# Nanobody design review: translation initiation factor IF-3

The target was translation initiation factor IF-3 from Actinomycetota.

Target sequence: MNDRIRAREVRLIGPEGEQIGIKPLPEALLMAREQGLDLVEVAAKSNPPVCRVMDYGKYKYEAAQRDKESRKKATHVTVKEMKYRPKIGIGDFNTKTSKVEAFLLDGNKVKVTIMFRGREMQHPELGRNILERVAEAVVHAGAVEVYPKQDGRNMIMVLGPDKKAQAAWRAEQEAAAEAAAAVEAAEAEAAKAAEKPVEATPAEATPAEATQD

Starting nanobody, numbered sequentially along the chain: QVQLVESGGGLVQAGGSLRLSCAASERTFRIFIMGWFRQAPGKEREFVAAIKMISEKTDYADSVKGRFTISRDNNKNTISLQMNSLKPEDTAVYYCAARSRYSKNMRYWEPDHWGQGTQVTVSS

Every effect reported here rests on a computational assessment of a predicted interface, so neither structures nor outcomes were measured.

## Variant 1

R30A+F32L+M53L+E56Y left predicted affinity about level with the starting design, which remained the current lead. In the binder, A30 (CDR1) gave up a salt bridge to target D162, and L32 lay against target E136 instead of V139. In CDR2, L53 only grazed target Y147, while Y56 kept the packing on target R128 without its salt bridge. Neither bridge therefore appeared essential.

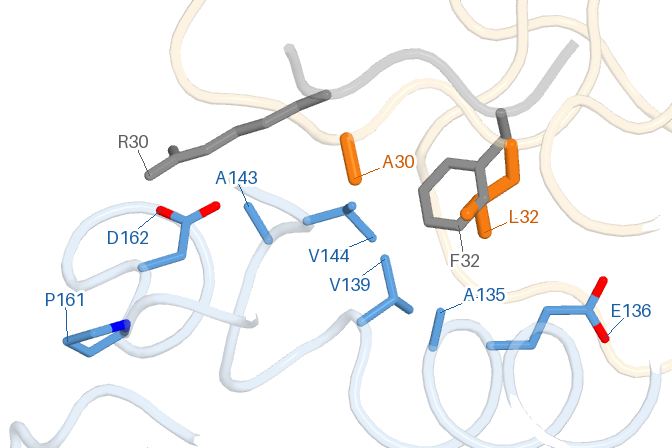
R30A+F32L near target E136, V139, A143 and D162, with old side chains gray, new ones orange and target residues blue. Throughout, dashed lines are the polar contacts of just the one model drawn; the description keeps to bonds found in a majority of the models.

## Variant 2

S100P+Y102N, in CDR3, raised predicted affinity and became the current lead. Binder Y102 had simply rested against target E136, whereas N102 also hydrogen-bonded to E132 and E136, a sensible pairing of an amide with carboxylates on a helix. Binder F32 moved from target V139 onto A135 and E136. P100 made no lasting contact but may have stiffened the loop, so the credit could not be divided.

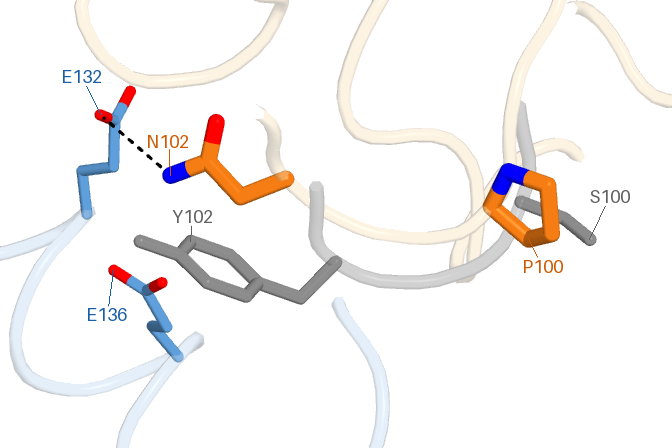
Y102N+S100P with target E132 and E136.

## Variant 3

With F32R+N102F, predicted affinity was much lower than for the current lead. Binder F32 had covered target A135 and E136, but arginine only brushed A135, V139 and V144, a nonpolar patch poorly suited to a charge. Binder F102 touched target E132 and E136 without the asparagine's hydrogen bonds. Either loss could have mattered.

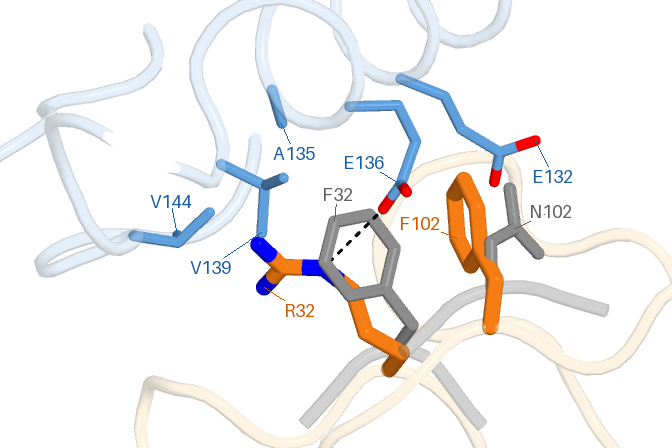
F32R+N102F with target E132, A135, E136 and V139.

## Variant 4

F29V+I31V+I54F+S55A lowered predicted affinity sharply, and the binder could not be placed reliably. In the current lead, CDR2 residue I54 nestled among target L131, E132, V144, Y147, P148 and M157, while binder S55 hydrogen-bonded to R128 and E132. Phenylalanine may have overfilled that largely hydrophobic pocket, and alanine removed a hydroxyl. Shrinking binder F29, which had leaned on target V144 and E145, may also have contributed.

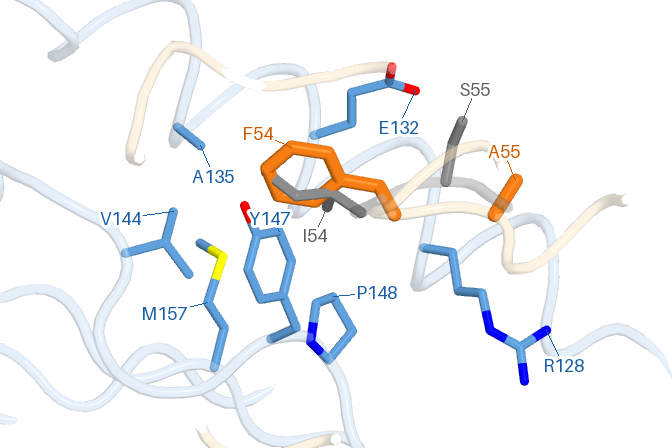
I54F+S55A with target R128, E132, V144, Y147 and M157.

## Variant 5

F29V+F32Y+S55Q+E56W gave much lower predicted affinity and no dependable binding geometry. Binder S55 and E56 had fitted against the target helix at R128 and E132, so enlarging both plausibly crowded it. The CDR1 substitutions could not be excluded as causes.

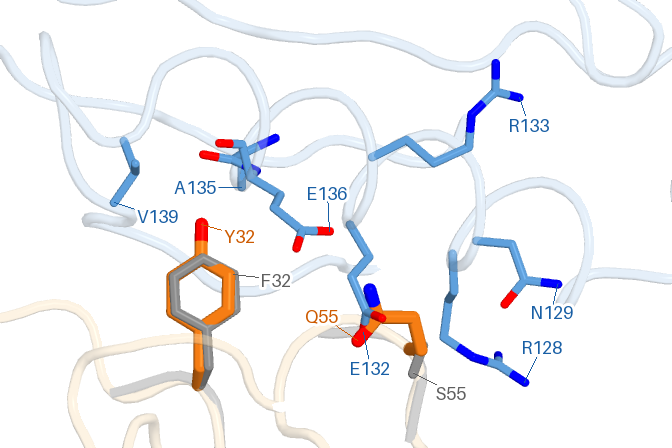
S55Q+F32Y, overlaid on the earlier pose, with target R128, E132, A135 and E136.

## Variant 6

For T28I+R30S, in CDR1, predicted affinity was higher, and both substitutions were carried forward. Binder I28 reached target E145, where threonine had made no stable contact. Binder S30 surrendered the salt bridge to target D162 and sat lightly beside V139, G142, A143 and V144. The bridge from binder K52 to target E132 also disappeared. Added packing, or a smaller residue beside the target strand, may have outweighed those losses.

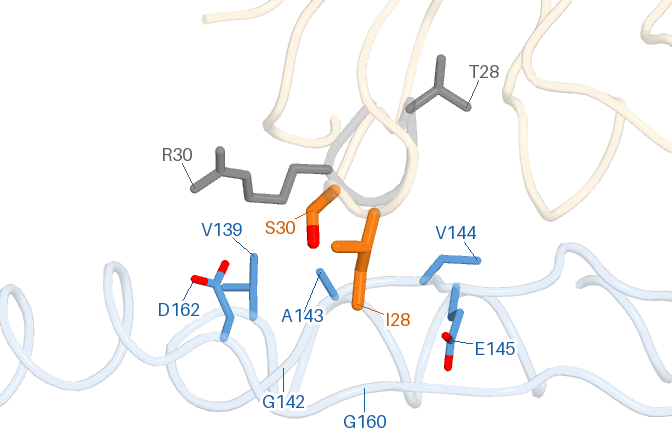
R30S+T28I with target A143, V144, E145 and D162.

## Variant 7

R27K+K52Y brought a large drop in predicted affinity, leaving the pose uncertain. Binder R27 and K52 had only skimmed target E145 and E132, respectively, so their contacts explained little. One possibility was that a rigid, neutral ring fitted less well than flexible lysine beside the acidic helix.

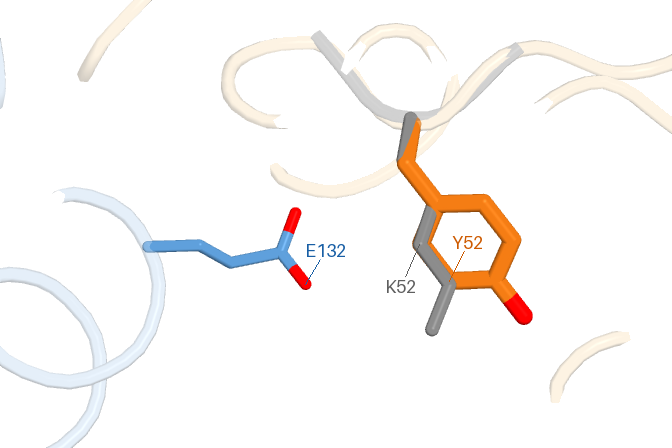
K52Y, overlaid on the earlier pose, with target E132.

## Variant 8

After F32M+R101F, predicted affinity was far lower. Binder M32 barely reached target A135 and E136, whereas the phenyl ring had lain across both and V139. Binder F101 picked up V139, and I31 gained a backbone hydrogen bond to target Y147. These gains apparently did not offset looser packing at position 32 or removal of the CDR3 arginine.

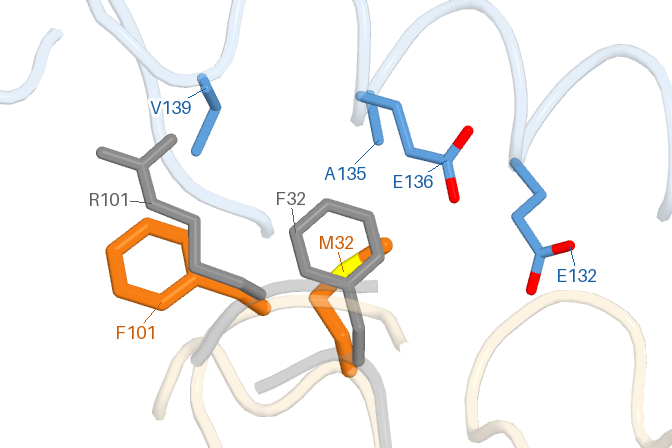
F32M+R101F with target A135, E136 and V139.

## Variant 9

S30K+F32D reduced predicted affinity greatly. Binder K30 restored the salt bridge to target D162, but D32 put a negative charge near target E132 and E136. Binder N102 lost its hydrogen bonds to both, and S55 lost its backbone bond to E132. Repulsion in place of aromatic packing was a likely cause.

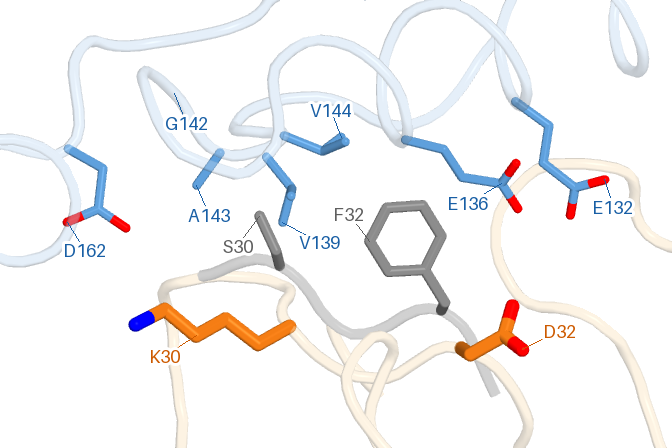
S30K+F32D with target E132, E136 and D162.

## Variant 10

I28V+R101Y left predicted affinity far below that of the current lead. The shorter binder V28 lost target E145, and neither residue at position 101 held a contact. In CDR2, I54 lost target V144, while S55 lost its packing and backbone hydrogen bond with target E132. This suggested an indirect disturbance that could not be assigned to either substitution.

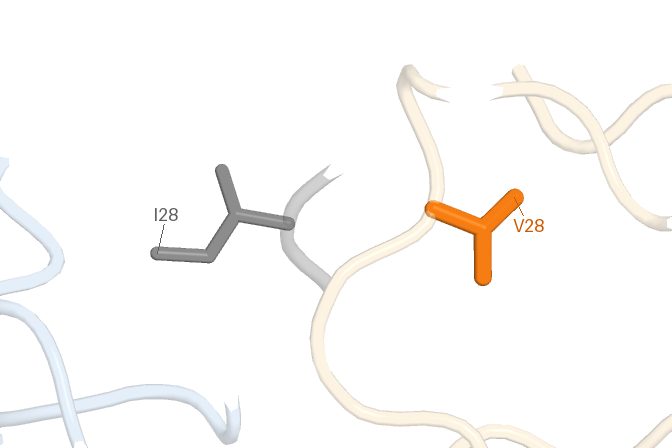
I28V, with the old binder overlaid on the new pose and no target residue near enough to draw.

## Variant 11

With F32R+E56G+R101G+N102F, predicted affinity fell steeply. Binder R32 hydrogen-bonded to the backbone of target A135 but no longer covered E136 or V139. Binder G56 abandoned target R128, and F102 lacked the amide's hydrogen bonds. The binder also shifted, taking its framework R72 off target Y147 and near the like-charged R128, probably an added penalty.

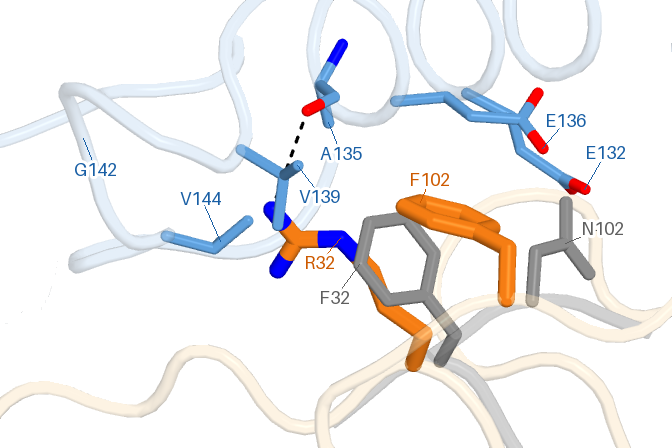
F32R+N102F with target E132, A135, E136 and V139.

## Variant 12

R99S+N105D+M106I+P111A gave higher predicted affinity and became the current lead. None of these CDR3 positions engaged the target consistently, before or after. Elsewhere, binder K52 regained its salt bridge to target E132, and binder N102 settled against that glutamate as S55 ceased packing on it. A change in loop shape might have been responsible, but no single substitution could be credited.

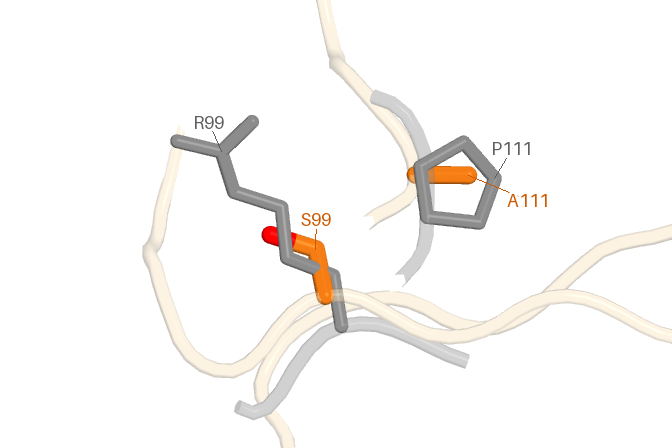
R99S+P111A, with no target residue near enough to draw.

## Variant 13

F29L+K52R+I54V+N102T made predicted affinity much lower and moved the binder. Its R52 preserved the salt bridge to target E132, but the smaller V54 no longer reached target V144 or M157. Binder T102 lost the hydrogen bonds to target E132 and E136. An underfilled pocket and weaker polar pairing were both plausible explanations.

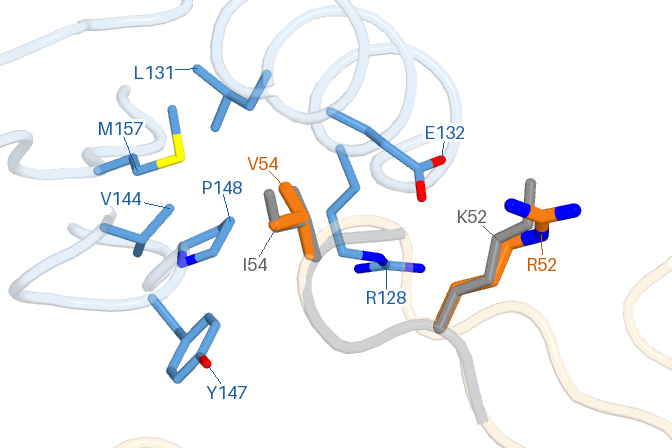
I54V+K52R with target L131, E132, V144, Y147 and M157.

## Variant 14

For F29L+S30G+S55T+N102F, predicted affinity was essentially unchanged, and the current lead was kept. Binder T55 retained the backbone hydrogen bond to target R128, but neither it nor F102 hydrogen-bonded to the target glutamates. New bonds may have compensated: binder G30 paired backbone to backbone with target V144, and binder I31 and R72 bonded to target Y147 and P148, respectively. Phenylalanine at 102 was thus tolerable in this combination.

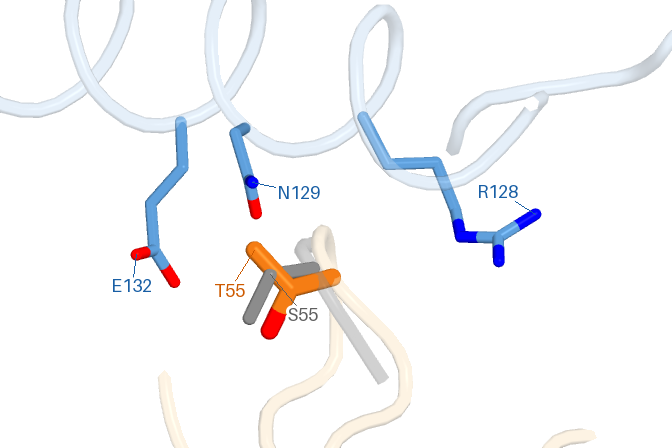
S55T with target R128, N129 and E132.

## Variant 15

R27L+S30M+K52R+E56D lowered predicted affinity. Binder M30 made fuller contact than serine with target V139, A143 and V144, and D56 kept the salt bridge to target R128. However, binder R52 failed to bridge to target E132, and N102 stopped packing against it. Weaker engagement of that glutamate may have outweighed the extra CDR1 contact.

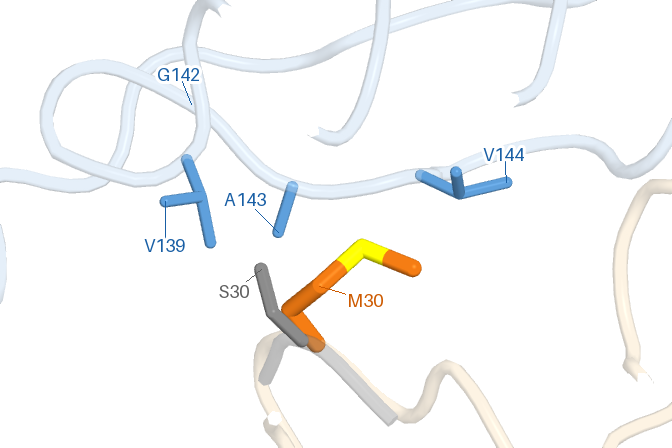
S30M with target V139, G142, A143 and V144.

## Variant 16

S55D+E56W yielded far lower predicted affinity, with no trustworthy placement of the binder. Aspartate introduced a negative charge where serine had hydrogen-bonded to target E132, and tryptophan replaced the acidic partner of target R128. Since tyrosine at 56 had been tolerated in variant 1, repulsion at 55 seemed likelier, although tryptophan's greater bulk remained a candidate.

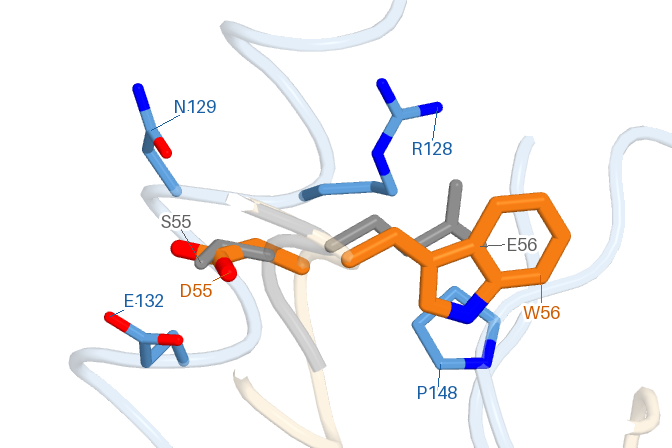
S55D+E56W, overlaid on the earlier pose, with target R128, N129, E132 and P148.

## Variant 17

With R27I+S30Y+M53E+S55Y, predicted affinity dropped far below the current lead's, and the modelled complex was unreliable. Binder M53 had offered a nonpolar surface to target Y147, a role less suited to glutamate. Tyrosines in place of the binder's small S30 and S55 may also have obstructed the approach to the target strand and helix.

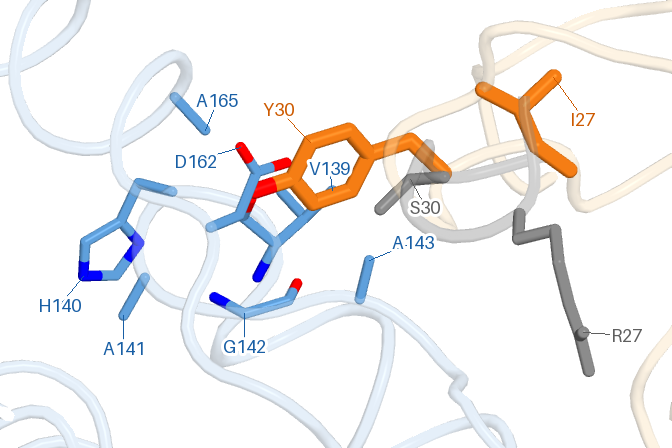
S30Y+R27I, overlaid on the earlier pose, with target V139, G142, A143 and D162.

## Variant 18

F32V+N102L resulted in much lower predicted affinity and a displaced pose. Binder V32 lost the ring's contacts with target A135, E136 and V139, presumably because it was too short. Binder L102 still lay against target E132 and E136 but, although similar in size to asparagine, could not hydrogen-bond through its side chain.

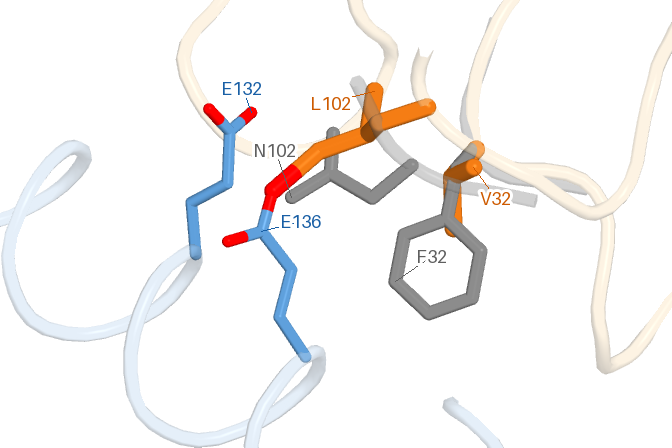
N102L+F32V with target E132 and E136, the old binder overlaid on the new pose.

## Final design

Variant 12 was the best overall, with predicted affinity far higher than the starting design's. It carried S100P+Y102N, T28I+R30S and R99S+N105D+M106I+P111A, and its interface was modelled with confidence.

Final sequence: QVQLVESGGGLVQAGGSLRLSCAASERIFSIFIMGWFRQAPGKEREFVAAIKMISEKTDYADSVKGRFTISRDNNKNTISLQMNSLKPEDTAVYYCAASPRNSKDIRYWEADHWGQGTQVTVSS

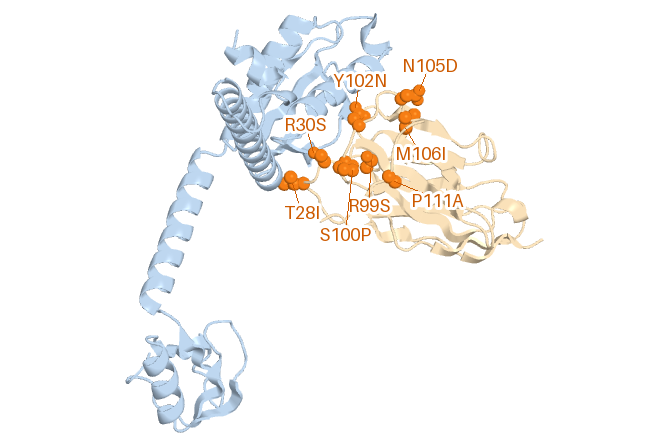
The final complex, with the target pale blue, the binder pale orange and side chains that differ from the start as orange spheres.

## What the predictions favored

The predictions favored a binder anchored through CDR2. Its I54 filled the pocket lined by target L131, V144, Y147, P148 and M157, while binder M53 and framework R72 and N77 rested against Y147. Position 55 suited a small hydroxyl side chain, serine or threonine, beside target R128 and E132. Binder K52 and E56 complemented the charges of target E132 and R128, though the bridge from 56 appeared dispensable.

Along the target helix, the preferred binder residues were phenylalanine at 32, covering A135, E136 and V139, and asparagine at 102, donating hydrogen bonds to E132 and E136. Leucine at 32 and phenylalanine at 102 were each tolerated in one combination. Isoleucine at 28 and a small residue at 30 suited the region around the target strand.

The predictions disfavored variants with acidic residues at binder 32 or 55, arginine or valine at 32, bulky residues at 55, a resized side chain at 54, or replacement of K52 or R101, although R101 held no stable contact. Because every substitution was tested alongside others, these preferences remained inferences about individual positions.